Researcher: How does this 71-residue minibinder sit on its target, a RimJ/RimL-family protein N-acetyltransferase from Pseudomonadota?

Target: MRSNDRMAVRPFSPADADAFYAAVRASIDSLSYWMPWCTPAYSLQEARAWMAYCEDVWRAGSAFPLGIFDLASGQVLGGTGIHDVNSAYRMGSLGYWVGTPHTGRGVARAAARMAADIGFKELALTRLEIVVLLHNAASQHVAQAIGARKECDARNRLYFNGVAEDASVYGLLPADIGNV

Starting binder: MRKLSKKLREKQREQFEAAIELGEKKGINIDEFFSAGFGPFMFDFYIGRMSDEELEKTFDRKIKRLKKELK

The predicted pose of the binder on its target:
């Protein structure tokens, strides 16, 4: 677990299902329009299934999803984590998502830095990639703010929702966040 | 990762294009929700638990809802 005076970043567990479910329900109108995985019928059972999956991938070492929790309220503010892990090369992709009311307030930056620290110190990774759509200025600002360096604009780097998309690739190393 | 049939990929694309068009009309950048690849990771989990029939119905409902709001 990592924390500051406002939030904690830690793995999800089955005990977090109600809080995660509440966070999805609080934004259900927006999420169900934009996120392909979310429908207005999103249920507590689906939140429980996601919690169990998060435990399974942690155990397998295939991905390292993390919850972002408000310390004062216990609310789920969003998620972060490391995915697309290549253990042979000791690298992975760093991701972050923050609920719309909390964007632009430093939550993603703080959580991404905490996730990077876990990746370098606890998972022994030597490199994290942050892959961001070319015109997603907010996500690019987060990458820059935690010390990642832009390496390229990669063609057809992301594929989602049936469309291949170009993306900016940022590299982040332990030294970039003071992990020497 | 689950591979979708050609029919389902076309519906997925149609749903996404409609969502983008609606976001442009409302002044909302839908890409705010797809930062750093974490959204696709959650997507693969949820669609992997659904049958092709369930996915088709889900895409059809979302497309219908989005197109109604575009009118």
């Amino acid at each position: 677990m990592r924390s500051n005076d406002r939030m904690a970043v830690r793995p999800f567990s089955p005990a977090d299902a109600d809080a995660f479910y509440a966070a999805v329900r609080a934004s259900i109108d927006s999420l169900s329009y934009w996120m392909p995985w979310c429908t207005p019928a999103y249920s507590l059972q689906e939140a429980r299934a996601w919690m169990a999956y998060c435990e399974d991938v942690w155990r397998a070492g295939s991905a390292f999803p993390l919850g972002i929790f408000d310390l004062a309220s216990g609310q789920v503010l969003g998620g972060t984590g490391i995915h697309d892990v290549n253990s042979a090369y000791r690298m992975g992709s760093l991701g972050y998502w923050v609920g719309t009311p909390h964007t632009g307030r430093g939550v993603a930056r703080a959580a991404a830095r905490m996730a990077a620290d876990i990746g370098f110190k606890e998972l022994a990774l030597t490199r994290l990639e942050i892959v961001v759509l070319l015109h997603n200025a907010a996500s690019q600002h987060v990458a820059q703010a935690i010390g990642a360096r832009k390496e390229c604009d990669a063609r057809n780097r992301l594929y989602f929702n049936g469309v291949a998309e170009d993306a900016s690739v940022y590299g982040l190393l332990p030294a970039d966040i003071g992990n020497v | 990762m689950r591979k979708l049939s050609k029919k389902l990929r076309e519906k997925q694309r149609e749903q996404f294009e409609a969502a983008i068009e609606l976001g442009e009309k409302k002044g909302i950048n839908i890409d705010e929700f797809f930062s750093a690849g974490f959204g696709p990771f959650m997507f693969d989990f949820y669609i992997g638990r659904m049958s092709d029939e369930e996915l088709e119905k889900t895409f059809d409902r979302k497309i219908k809802r989005l197109k109604k709001e575009l009118k």

Modeller: Its second helix lays aromatic side chains against target Trp37, Trp50 and Tyr53. The preceding loop meets target Tyr96, while the flanking helices reach target Phe160 and Tyr33. All structures and binding effects here are computed, not measured.

Researcher: Binder Arg13, Asp31 and Glu69 hydrogen-bond to target Gly162, Asn136 and Tyr33, respectively. True or false: R13L+D31V+E69I would favor binding.

Modeller: False; predicted binding weakens, so the starting design remains the parent, our best so far. The mutant cannot be placed reliably, leaving lost polar contacts only a possible explanation.

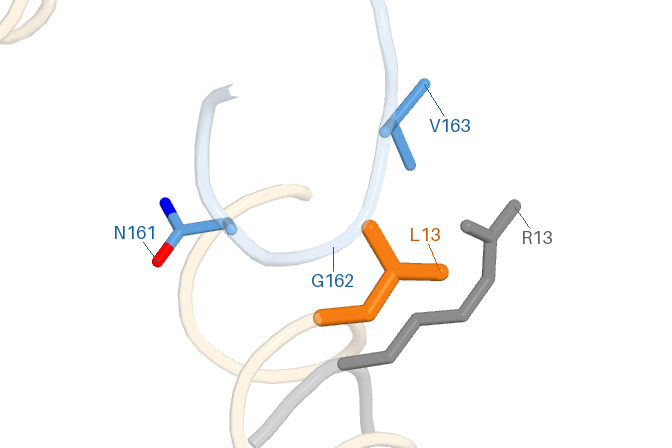
R13L near target Gly162 and Val163, with old side chains gray, new ones orange and target residues blue. Here and below, any dashes link polar atoms that lie close in one sampled model; a bond that most other predictions lack is treated as absent in the text.

Researcher: Binder Phe38 touches target Pro65, Thr80 and Gly95, Pro40 touches target Phe160, and Ile20 has no regular partner. Does I20K+F38Y+P40E gain affinity?

Modeller: Yes, predicted affinity improves, making this the parent. Tyr38 and Glu40 hydrogen-bond to the backbones of target Thr80 and Asn161, respectively, and the tyrosine packs more broadly. Either could help by pairing a polar tip with available backbone.

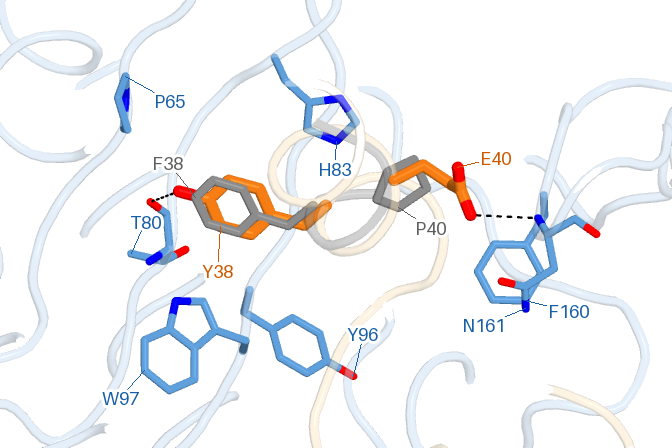
F38Y+P40E near target Thr80, Trp97 and Asn161.

Researcher: Binder Leu22 touches target Tyr33 and Trp34, Asp31 target Asn136, and Phe41 a pocket including target Trp50, Tyr53 and His83. Does L22Y+D31P+F41Q compromise recognition?

Modeller: Yes, predicted recognition suffers. Gln41 keeps only target His83, suggesting that an amide fills this aromatic pocket poorly. Proline may also distort the binder's loop.

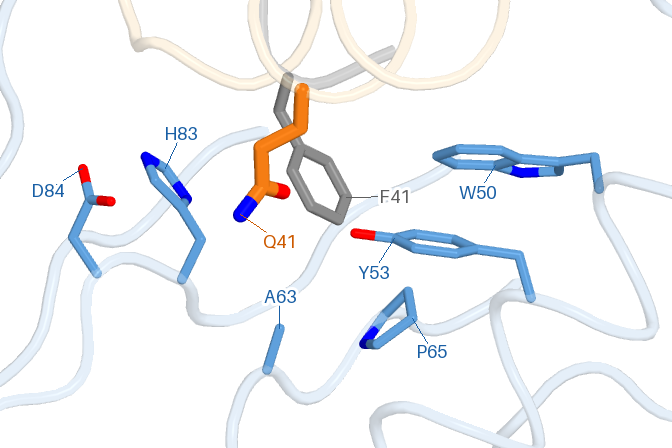
F41Q near target Trp50, Tyr53 and His83.

Researcher: Binder Phe43 rests on target Pro36, which Gly39 grazes, and Thr58 skims target Thr39. Would G39L+F43N+T58L make binding worse or better?

Modeller: Better, by prediction, and it becomes the parent. Leu39 meets target Met35 and Phe160, Leu58 covers target Pro36, and Asn43 hydrogen-bonds to target Trp37 and Asn161. Hydrophobic filling and polar pairing may both contribute.

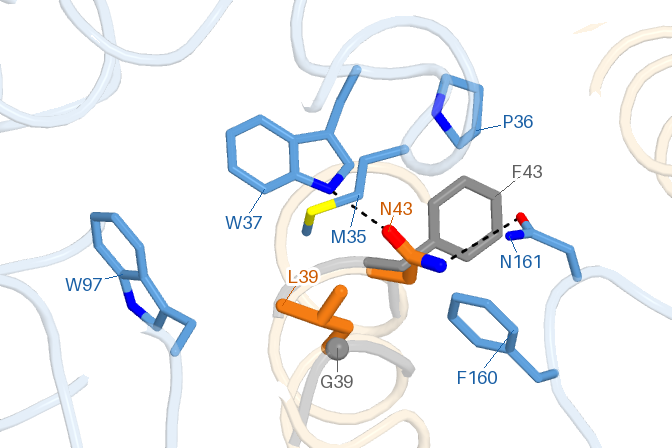
G39L+F43N near target Met35, Trp37 and Asn161.

Researcher: Binder Glu32 touches target Ala138, Phe45 target Ala49, Trp50 and Tyr53, and Leu58 target Pro36. True or false: E32N+F45I+L58D would favor binding.

Modeller: False; predicted binding falls sharply. Ile45 loses target Ala49 and Asp58 leaves target Pro36, so reduced hydrophobic cover is a likely cause.

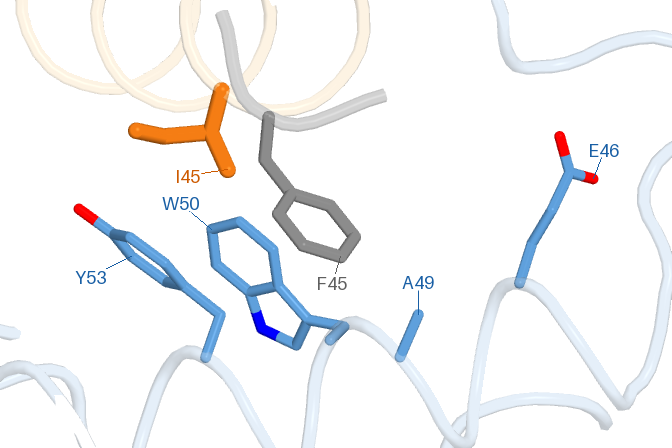
F45I near target Ala49, Trp50 and Tyr53.

Researcher: Binder Glu17 grazes target Val163, while Phe33 and Phe34 lie against target Thr103 and Trp97, respectively. Does E17A+F33L+F34I raise affinity?

Modeller: No, predicted affinity drops steeply. The loop may need its rings, but there is no dependable pose to show why.

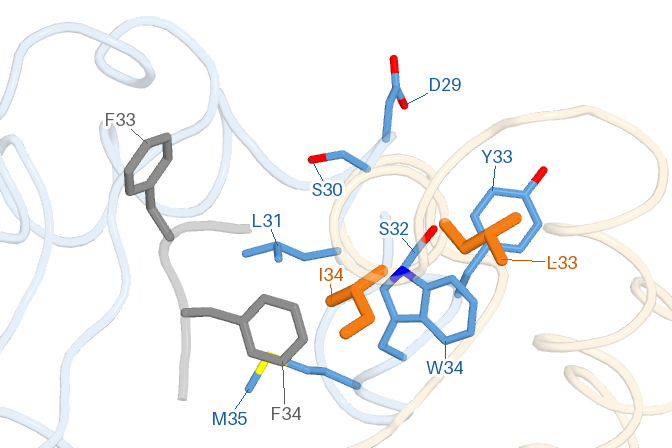
F33L+F34I overlaid on the parent's pose, near target Leu31 and Trp34.

Researcher: Binder Arg9 skims target Tyr159, Phe34 meets target Trp97, and Phe45 covers the target helix around Ala49. Does R9A+F34V+F45I compromise recognition?

Modeller: Yes, severely, in the prediction. Val34 still touches target Trp97, while Ile45 again loses target Ala49. Smaller, branched side chains probably replace these rings poorly, though neither change is isolated.

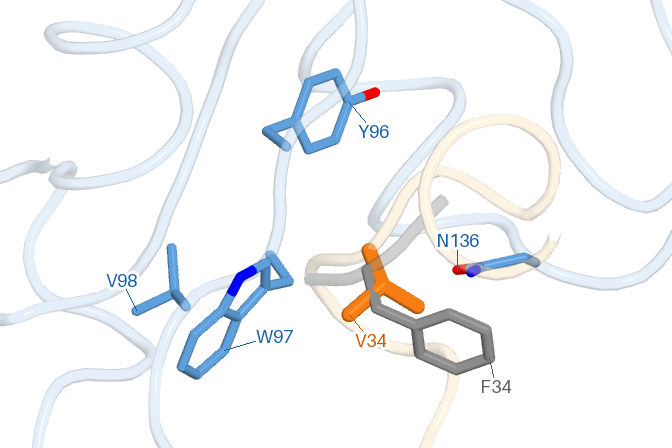
F34V near target Trp97 and Asn136.

Researcher: Binder Phe16 touches target Trp34, Phe160, Asn161 and Val163, Asn43 bonds to target Trp37 and Asn161, and Arg49 grazes target Ala49. Would F16L+N43R+R49L bind worse or better?

Modeller: Worse, as modelled. Leu16 keeps only target Asn161, and Arg43 trades its hydrogen bonds for contact with target Pro36. Either loss could matter.

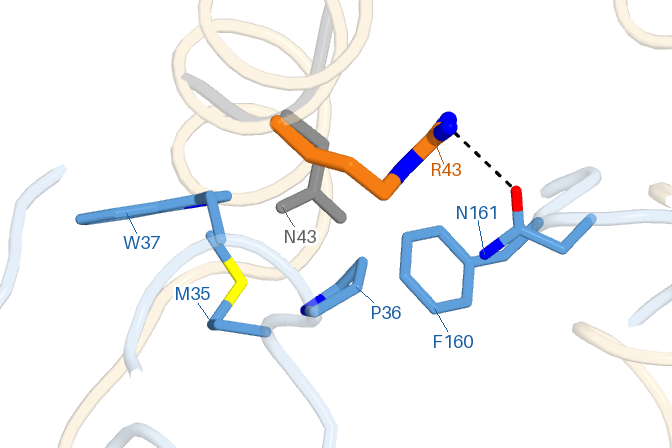
N43R near target Pro36, Trp37 and Asn161.

Researcher: Binder Phe33 contacts target Val98 and Thr103, Gly37 brushes target His83, and Glu40 bonds to target Asn161. True or false: F33Y+G37A+E40D would favor binding.

Modeller: False; predicted binding is about the same, and the parent stays. The new tyrosine preserves phenylalanine's contacts. The shorter Asp40 loses the hydrogen bond, suggesting that bond is dispensable.

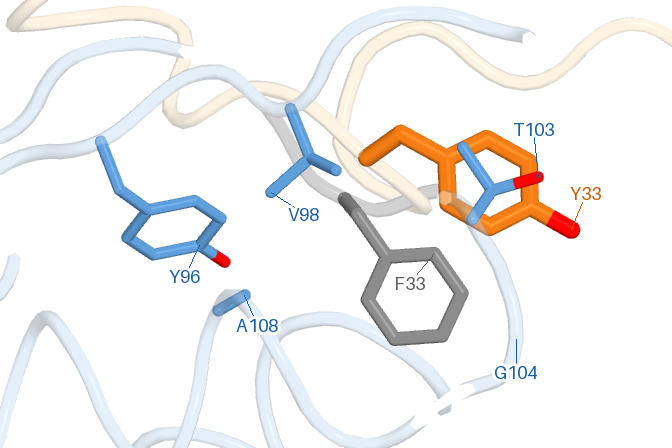
F33Y near target Val98 and Thr103.

Researcher: Binder Ala19 touches target Tyr33, Ile30 target Trp34, and Tyr38 the target strands around Thr80 and Tyr96. Does A19W+I30L+Y38T gain affinity?

Modeller: No, computed affinity is much lower. Despite new hydrogen bonds from Trp19 and Thr38, the threonine loses target Thr80, Gly81 and His83. It seems too short to span these strands.

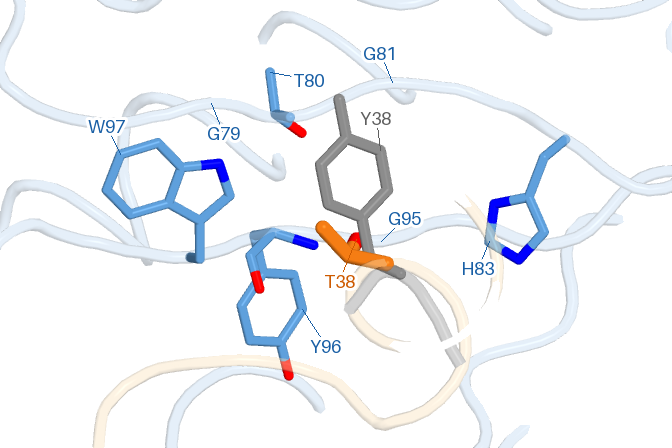
Y38T near target Thr80, His83 and Tyr96.

Researcher: Binder Arg13 bonds to target Gly162, Ile30 touches target Trp34, and Asp31 now lacks a consistent partner. Does R13H+I30T+D31N compromise recognition?

Modeller: No, predicted recognition is essentially unaffected, and the parent stays. His13 drops the bond and Thr30 loses contact, so those interactions appear peripheral.

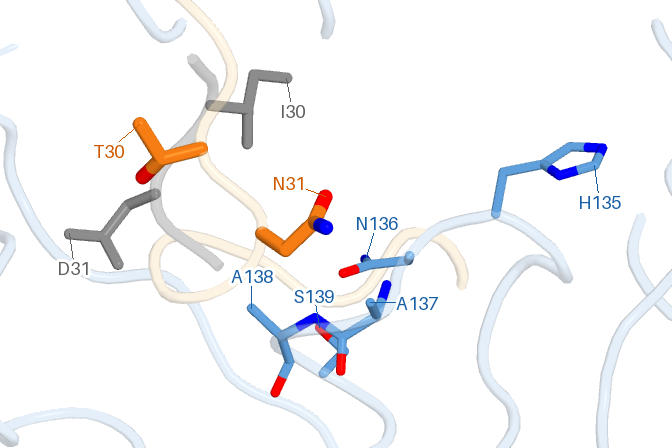
I30T+D31N near target Asn136 and Ala137, with the parent overlaid on the mutant's pose.

Researcher: Binder Glu10 makes no lasting contact, Ile30 meets target Trp34, and Tyr46 hydrogen-bonds to target Tyr42. Would E10K+I30L+Y46F bind worse or better?

Modeller: Neither, by prediction, so it is not carried forward. Phe46 loses target Tyr42 but still lies against target Trp37 and Trp50, suggesting the ring matters more than the hydroxyl.

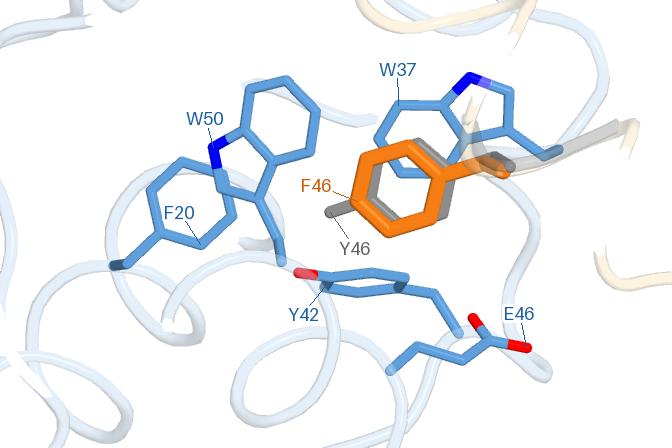
Y46F near target Trp37, Tyr42 and Trp50.

Researcher: Binder Glu40 contacts target Phe160 and Asn161, Phe41 fills its aromatic pocket, and Ile47 skims target Pro36. True or false: E40K+F41N+I47K would favor binding.

Modeller: False; expected binding is far weaker. Lys40 hardly reaches target Phe160, and Asn41, like glutamine earlier, retains only target His83. Emptying the pocket probably hurts, and the charge reversal may too.

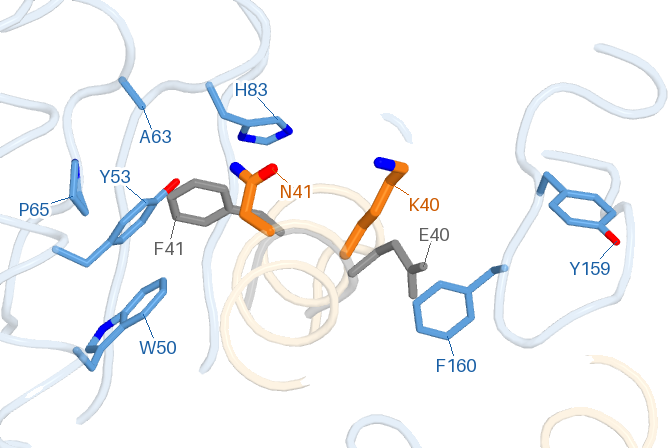
E40K+F41N near target Trp50, His83 and Phe160.

Researcher: Binder Gln12 and Phe16 touch the target hairpin around Asn161, and Tyr46 bonds to target Tyr42. Does Q12N+F16W+Y46F raise affinity?

Modeller: Yes, predicted affinity improves, and this becomes the parent. Asn12 and Phe46 retain their packing. Trp16 keeps phenylalanine's partners and adds a hydrogen bond to target Glu165. Its indole NH plausibly helps, though the changes come together.

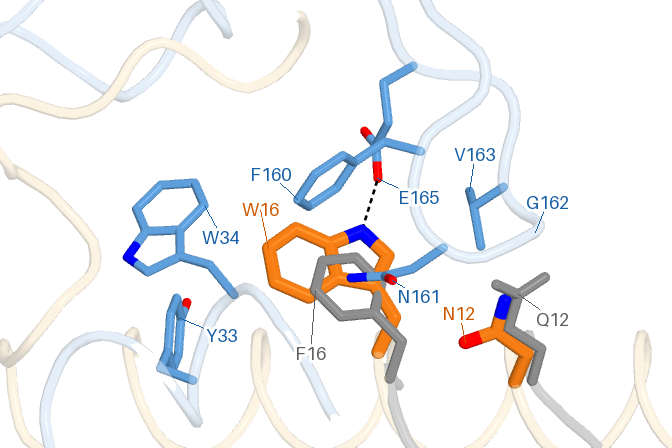
Q12N+F16W near target Trp34, Asn161 and Glu165.

Researcher: Binder Ser35 hydrogen-bonds to target Tyr96, Tyr38 to target Thr80, and Arg49 forms a salt bridge with target Glu46. Does S35G+Y38N+R49F compromise recognition?

Modeller: Yes, predicted recognition suffers greatly. Gly35 loses the hydrogen bonds and Phe49 the salt bridge. Asn38 keeps its bond but loses target His83 and Trp97. All three may contribute.

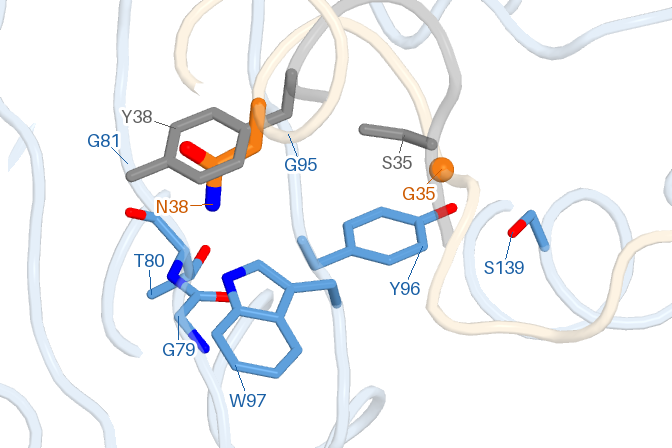
S35G+Y38N near target Thr80, Tyr96 and Trp97.

Researcher: Which design comes out best?

Modeller: The one combining I20K+F38Y+P40E, G39L+F43N+T58L and Q12N+F16W+Y46F. It is predicted to bind far better than the start, with a confidently modelled interface.

Final binder: MRKLSKKLREKNREQWEAAKELGEKKGINIDEFFSAGYLEFMNDFFIGRMSDEELEKLFDRKIKRLKKELK

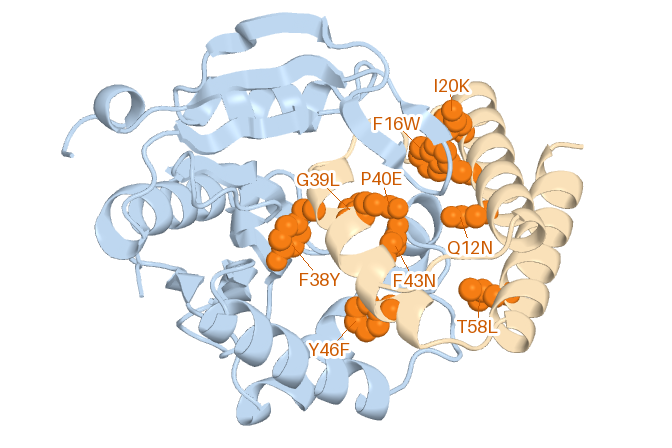
The final complex, with the target pale blue, the binder pale orange and changed side chains as orange spheres.

Researcher: What does this target want from a binder?

Modeller: The predictions favor an aromatic core: rings at binder positions 33 and 34, Tyr38 across the target's strands, and Phe41, Phe45 and a ring at 46 around target Trp50. They favor Trp16 beside the target hairpin, leucines at 39 and 58 on hydrophobic patches, and compact hydrogen-bonding residues at 35 and 43. Binder positions 13, 30 and 31 seem tolerant of polar replacements. These preferences are inferred from grouped changes, but the recurring warning is to avoid replacing interface rings with smaller aliphatic or polar side chains.